Q: What chemical problem does this site pose?

A: It combines a strand edge with helices where hydrophobic side chains lie among charged ones, so a binder must cover greasy surface while accommodating polar neighbours. The target is the addiction module toxin RelE from the Patescibacteria group, possibly just one domain of it. All structures and binding effects here are computed predictions, not laboratory measurements.

Q: The target sequence is: MQYVFKGNSVKEFSKLHKKAQSQIKQKLDFYMSAQSPLDFAEHLTDFELGEYRFRIGDYRVAFDVENNTVKILKVGHRKDVYK

The starting nanobody is: QVQLVETGGGLVQTGGSLRLSCKASGRTSSIAATGWFRQAPGKERDFVAKITFELGWITYADSVKGRFTISRDNASNMVYLLMNNLKPEDTAVYYCAAATEYYLSVTSPEAFAYWGQGTQVTVSS

Numbering each chain sequentially, without an antibody scheme, how do they meet?

A: The binder's CDR2 loop places positions 54, 55 and 57 against the target's helices. Its CDR3 loop runs positions 101 to 106 along the target's first strand.

Q: The first step edits the binder with p.Leu55Val, p.Trp57Phe and p.Val106Tyr. What happens?

A: The combination is predicted to improve binding and becomes the incumbent, the best design so far. All three positions keep their target partners: Phe13 and Ser14 for Val55; Phe13, Gln21 and Lys25 for Phe57; Gln2 for Tyr106. Val55 adds a backbone hydrogen bond to target Lys18, and binder Glu54 now rests against target Ser14. Smaller CDR2 side chains may let the loop settle closer, but no single edit can be credited.

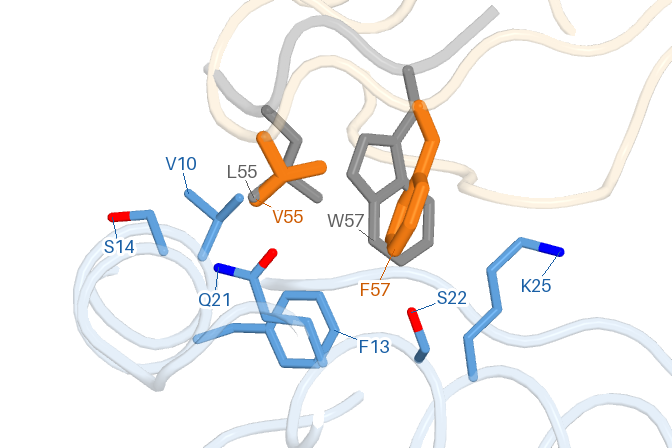
The edits p.Leu55Val and p.Trp57Phe near target Phe13, Ser14 and Lys25, with old side chains gray, new ones orange and target residues blue. Throughout, dashed lines are the polar contacts of just the one model drawn; only those that persist from model to model count as bonds in the text.

Q: What about p.Glu54Trp, p.Glu101Asp and p.Tyr106Ser?

A: They are predicted to be very harmful, with no reliable placement of the binder. In the incumbent, Glu54 forms a salt bridge with target Lys11 and a hydrogen bond with Ser14, while Glu101 pairs with target Lys6. Removing one charge, shortening the other's reach and losing the ring against target Gln2 could each contribute.

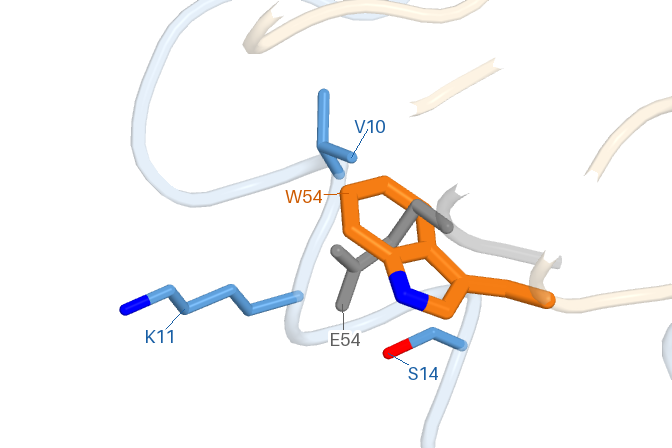
The edit p.Glu54Trp beside target Val10, Lys11 and Ser14.

Q: And p.Glu54Arg with p.Tyr102Asp?

A: The modelled interaction gets far weaker, and the pose is uncertain. Arginine may repel target Lys11, while aspartate puts a charge where the tyrosine covers hydrophobic target Phe5 and Val10.

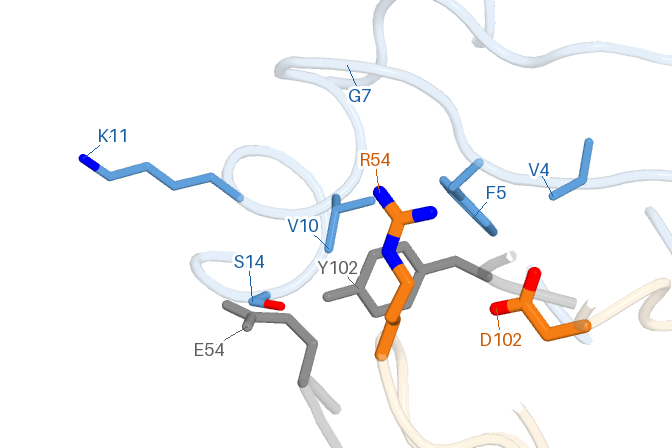
The edits p.Glu54Arg and p.Tyr102Asp near target Phe5, Val10 and Lys11.

Q: How does p.Tyr102Phe fare?

A: It is predicted to be harmless but no better, so the incumbent stays. Phenylalanine keeps the backbone hydrogen bond to target Phe5 and still covers Phe5 and Val10. The hydroxyl appears dispensable.

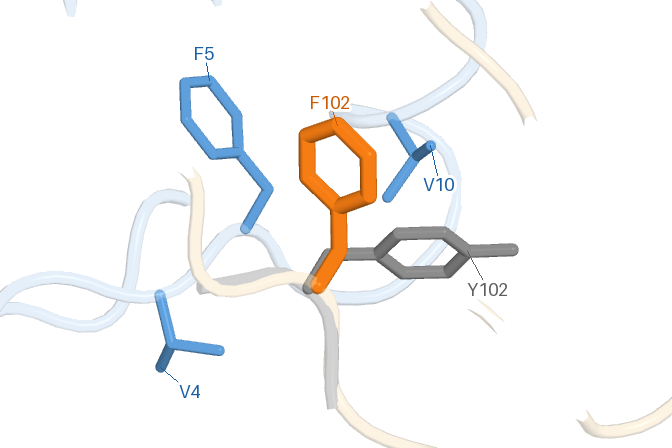
The edit p.Tyr102Phe with target Val4, Phe5 and Val10.

Q: What comes of p.Phe57Gln with p.Ser105Val?

A: The pair is predicted to be severely damaging, and no trustworthy pose emerges. Valine cannot supply the hydroxyl that lets Ser105 hydrogen bond with target Tyr3 and Asp29. Glutamine also removes the ring lying against target Phe13, Gln21 and Lys25, so either edit could be responsible.

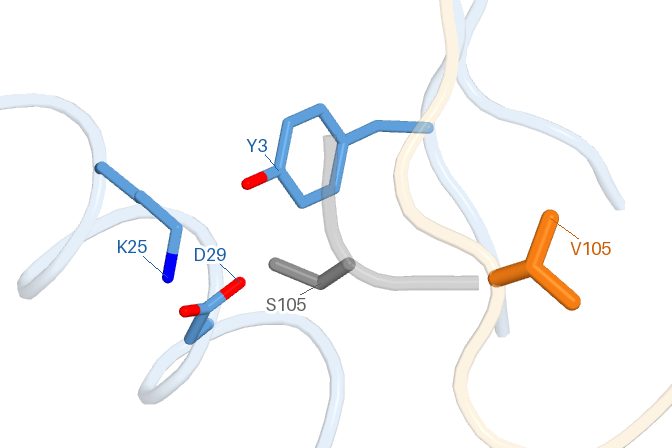
The edit p.Ser105Val, laid onto the incumbent's pose, with target Tyr3, Lys25 and Asp29.

Q: What does p.Tyr102Arg do?

A: It is predicted to impair binding greatly, leaving no dependable pose. Since phenylalanine serves here, a flexible, charged side chain is probably a poor substitute for a ring against target Phe5 and Val10.

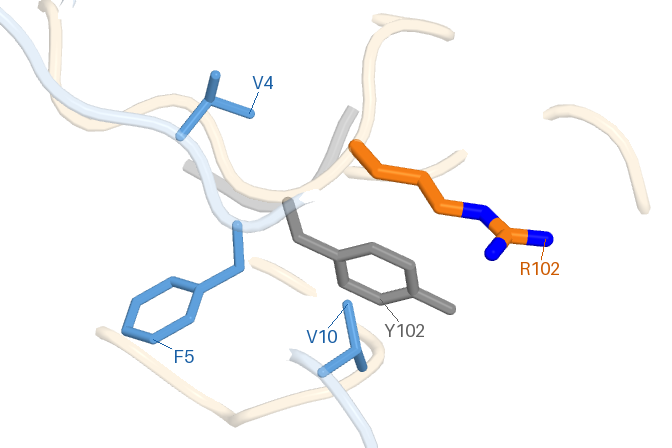
The edit p.Tyr102Arg with target Val4, Phe5 and Val10.

Q: And p.Ser105Pro?

A: The modelled interaction weakens sharply. Proline touches target Tyr3 and Met32 but gives up the hydrogen bonds to Tyr3 and Asp29. The binder shifts: its Glu54 and Val55 leave target Ser14, and its Val55 and Phe57 reach target Phe5. The serine's bonds may help hold the binder in register, though proline's rigid backbone could matter too.

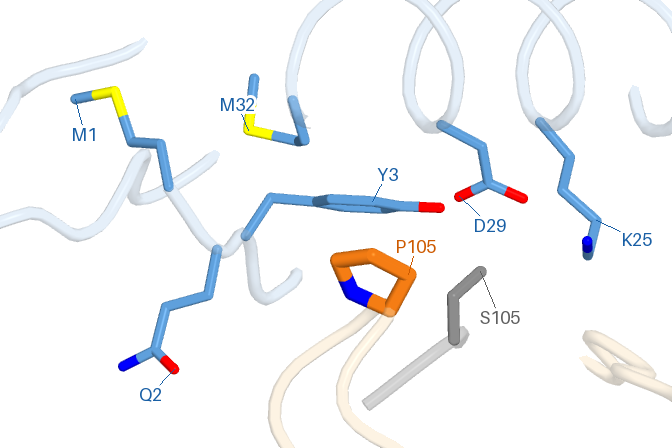
The edit p.Ser105Pro among target Tyr3, Asp29 and Met32.

Q: The next step combines p.Glu54Leu, p.Tyr102Ala and p.Tyr106Ala. With what result?

A: Together they are predicted to be very harmful. Leu54 still lies against target Val10, Lys11 and Ser14, but without the salt bridge or hydrogen bond. Ala102 retains the backbone bond to target Phe5 yet no longer covers that residue, and Ala106 only grazes target Gln2. Lost polar bonds and lost buried surface may add up.

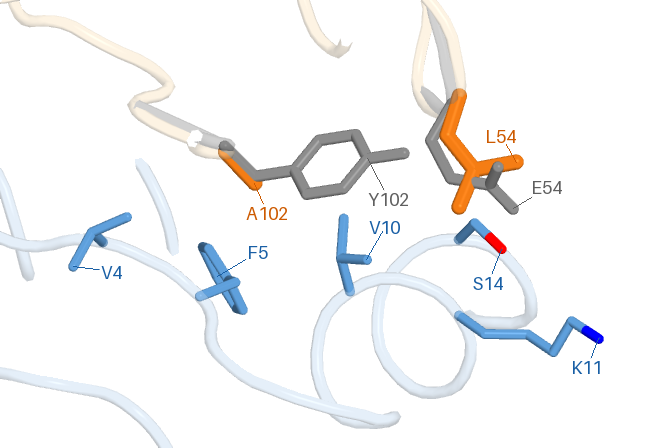
The edits p.Glu54Leu and p.Tyr102Ala near target Phe5, Val10, Lys11 and Ser14.

Q: What about p.Tyr103Trp?

A: This edit is predicted to be advantageous and joins the incumbent. Where tyrosine rests only on target Val4, tryptophan spans Tyr3, Val4 and Thr69. Its larger ring system probably buries more of the strands' surface.

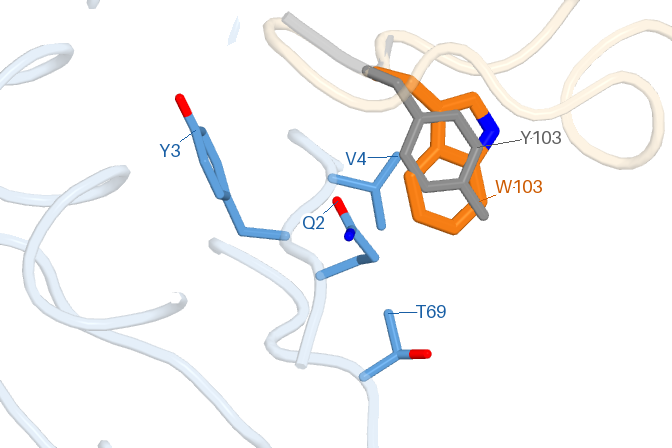
The edit p.Tyr103Trp with target Tyr3, Val4 and Thr69.

Q: And p.Val55Ser?

A: It is predicted to impair binding severely, and the binder's position becomes uncertain. Valine sits against target Phe13 and Ser14, and a small polar side chain probably covers the phenyl ring poorly.

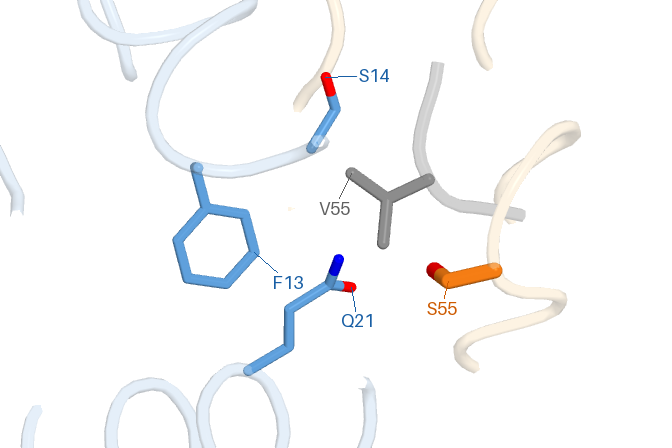
The edit p.Val55Ser beside target Phe13, Ser14 and Gln21.

Q: How do p.Trp103Phe and p.Leu104Pro fare together?

A: The modelled interaction gets much weaker, with no credible pose. The incumbent's Leu104 nestles among target Tyr3, Phe5, Phe13 and Lys25, bridging strand and helices. Proline may underfill that space and distort the loop, while phenylalanine at 103 offers less surface than tryptophan.

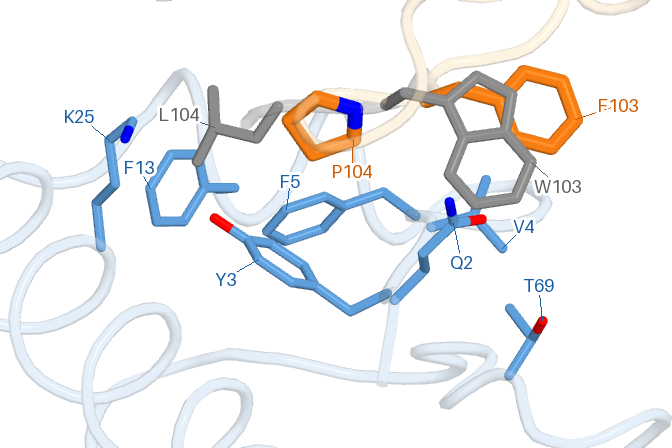
The edits p.Leu104Pro and p.Trp103Phe with target Tyr3, Val4, Phe5 and Phe13.

Q: What follows from p.Phe57Trp with p.Ser105Glu?

A: This step is predicted to be highly damaging. Trp57 trades target Phe13 for Ser22. Glu105 gains a salt bridge to target Lys25, but loses the serine's hydrogen bonds and brings its negative charge close to target Asp29. Repulsion is a plausible cause, although this pair does not isolate it.

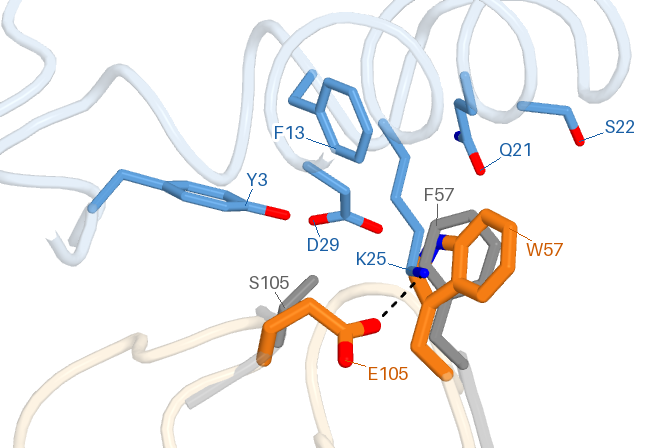
The edits p.Ser105Glu and p.Phe57Trp near target Ser22, Lys25 and Asp29.

Q: And p.Phe57Trp with p.Ala99Ser?

A: The pair is predicted to be helpful, and both edits enter the incumbent. Trp57 again leaves target Phe13 and lies along Gln21, Ser22 and Lys25, where its broad ring may suit the helix surface. Binder position 99, in CDR3, has no consistent target contact before or after, so contacts cannot explain any part it plays. The result also points to Glu105 as the likelier problem in the previous step.

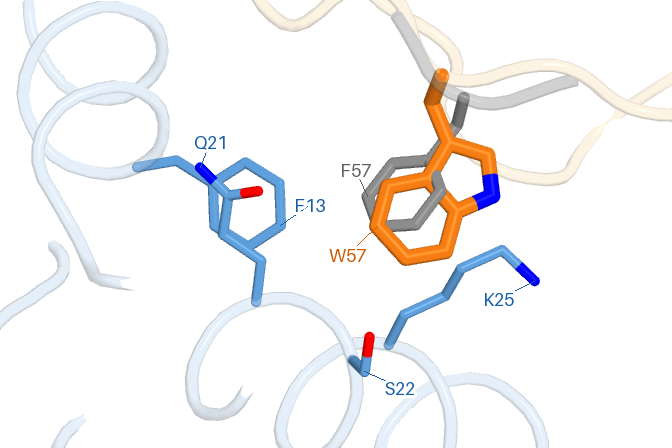
The edit p.Phe57Trp with target Phe13, Gln21, Ser22 and Lys25.

Q: What happens with p.Trp57Phe and p.Trp103Tyr?

A: The modelled interaction gets weaker. Phe57 regains target Phe13 but loses Ser22, and Tyr103 falls short of target Thr69. The larger ring seems preferable at one or both positions.

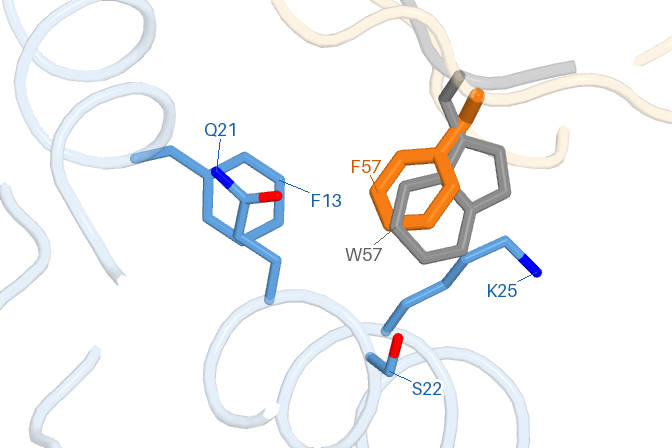
The edit p.Trp57Phe with target Phe13, Gln21, Ser22 and Lys25.

Q: Suppose p.Glu54Ile accompanies p.Trp57Phe and p.Trp103Tyr?

A: That is also predicted to impair binding relative to the incumbent. Ile54 keeps target Val10 but loses Ser14 and its hydrogen bond. Phe57 again swaps target Ser22 for Phe13, and Tyr103 touches only target Val4. The outcome resembles the previous step's, so isoleucine has no clear cost of its own.

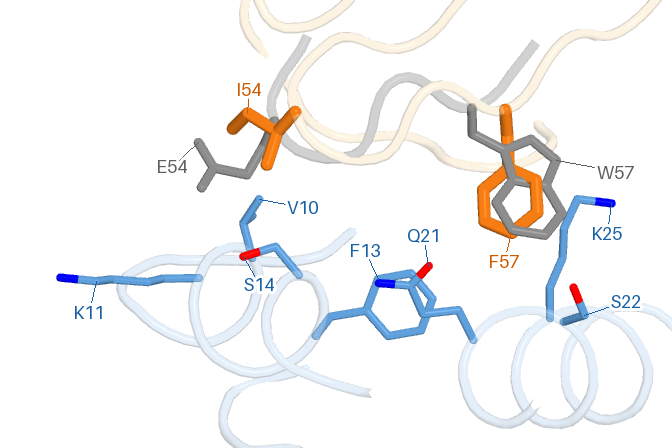
The edits p.Trp57Phe and p.Glu54Ile near target Val10, Phe13 and Ser14.

Q: What about p.Ser105Asp?

A: It is predicted to be very damaging, and the binder cannot be placed with confidence. Serine hydrogen bonds with target Tyr3 and Asp29, whereas aspartate would probably set one carboxylate against another.

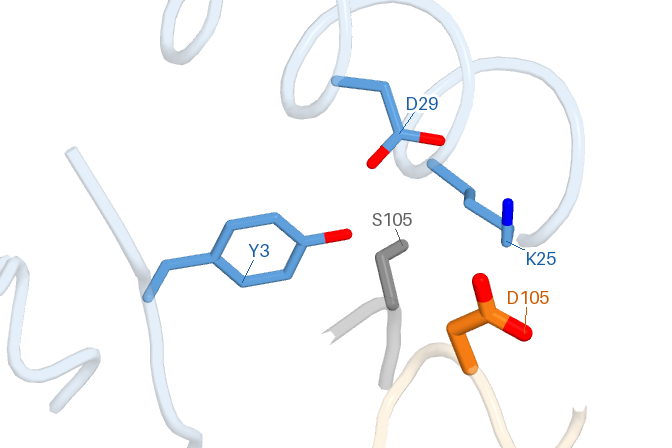
The edit p.Ser105Asp with target Tyr3, Lys25 and Asp29.

Q: And p.Glu54Gly with p.Trp57Phe and p.Trp103Tyr?

A: Here the modelled interaction gets far weaker. Gly54 has no lasting contact with the target, Tyr103 misses target Thr69, and binder Ser105 no longer rests against target Tyr3, although binder Val55 gains target Gln21. The two ring edits alone cost less, which implicates glycine, perhaps through lost contact or a floppier loop.

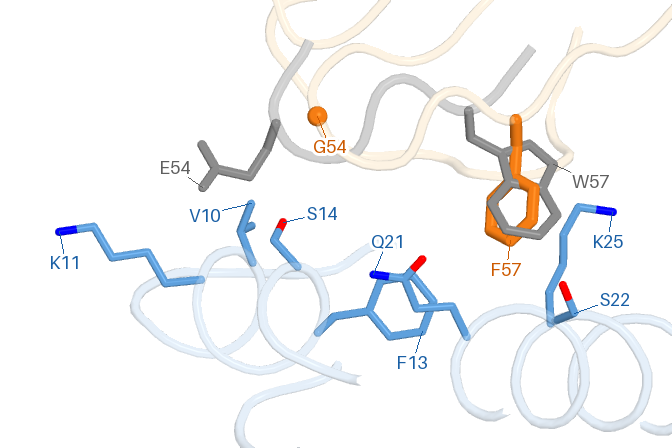
The edits p.Trp57Phe and p.Glu54Gly near target Val10, Phe13 and Ser14.

Q: How does p.Leu104Val fare?

A: It is predicted to be harmful. Valine keeps target Tyr3, Phe5 and Lys25 but loses Phe13, and binder Ser105 sits less snugly against target Tyr3. Leucine's extra length apparently helps fill this hydrophobic space.

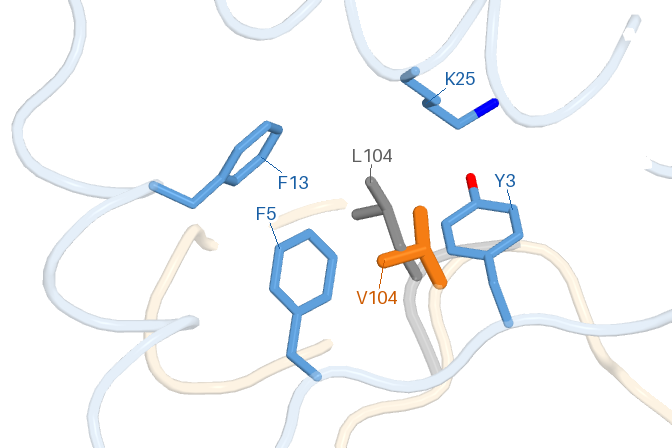
The edit p.Leu104Val among target Tyr3, Phe5, Phe13 and Lys25.

Q: And p.Glu101Asp with p.Tyr102Leu?

A: They are predicted to impair binding. Asp101 keeps the salt bridge to target Lys6, and Leu102 keeps the backbone bond and its contacts with target Phe5 and Val10, so local contacts explain little. Elsewhere, binder Glu54 loses target Val10 and its hydrogen bond to Ser14, and binder Ser105 eases off target Tyr3, suggesting a subtle change in seating.

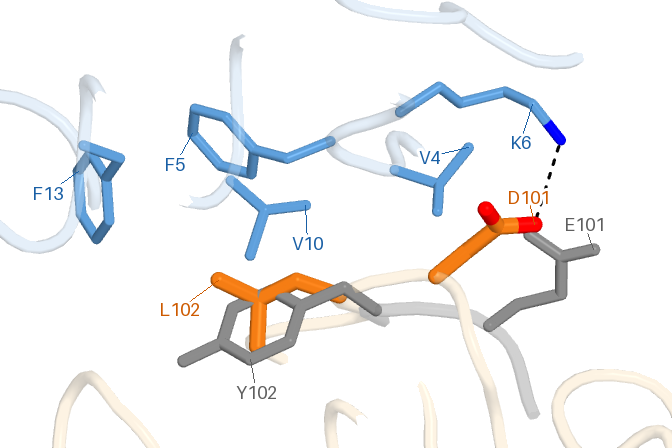
The edits p.Tyr102Leu and p.Glu101Asp near target Phe5, Lys6 and Val10.

Q: Which design is best overall?

A: It is the incumbent carrying p.Leu55Val, p.Ala99Ser, p.Tyr103Trp and p.Val106Tyr, with position 57 back at its original tryptophan. It is predicted to bind far better than the start, with a confidently modelled interface. Its sequence is: QVQLVETGGGLVQTGGSLRLSCKASGRTSSIAATGWFRQAPGKERDFVAKITFEVGWITYADSVKGRFTISRDNASNMVYLLMNNLKPEDTAVYYCAASTEYWLSYTSPEAFAYWGQGTQVTVSS

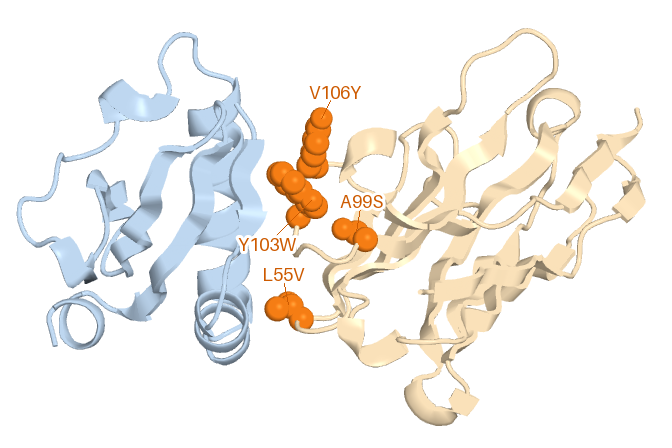
The final complex, with the target pale blue, the binder pale orange and side chains that differ from the start as orange spheres.

Q: What does this target want from a binder?

A: In CDR3, the predictions favor an aromatic ring at 102 over target Phe5 and Val10, tryptophan at 103 reaching target Thr69, leucine at 104 reaching target Phe13, and serine at 105 bonding to target Tyr3 and Asp29. The best design also has Glu101 paired with target Lys6 and Tyr106 against target Gln2, though neither is tested alone.

In CDR2, they favor glutamate at 54 beside target Val10 and Ser14, a hydrophobic side chain at 55 against target Phe13, and an aromatic one at 57, probably tryptophan, along the helix. They disfavor charge at 102, acids or proline at 105, a shorter side chain at 104, serine at 55 and glycine at 54.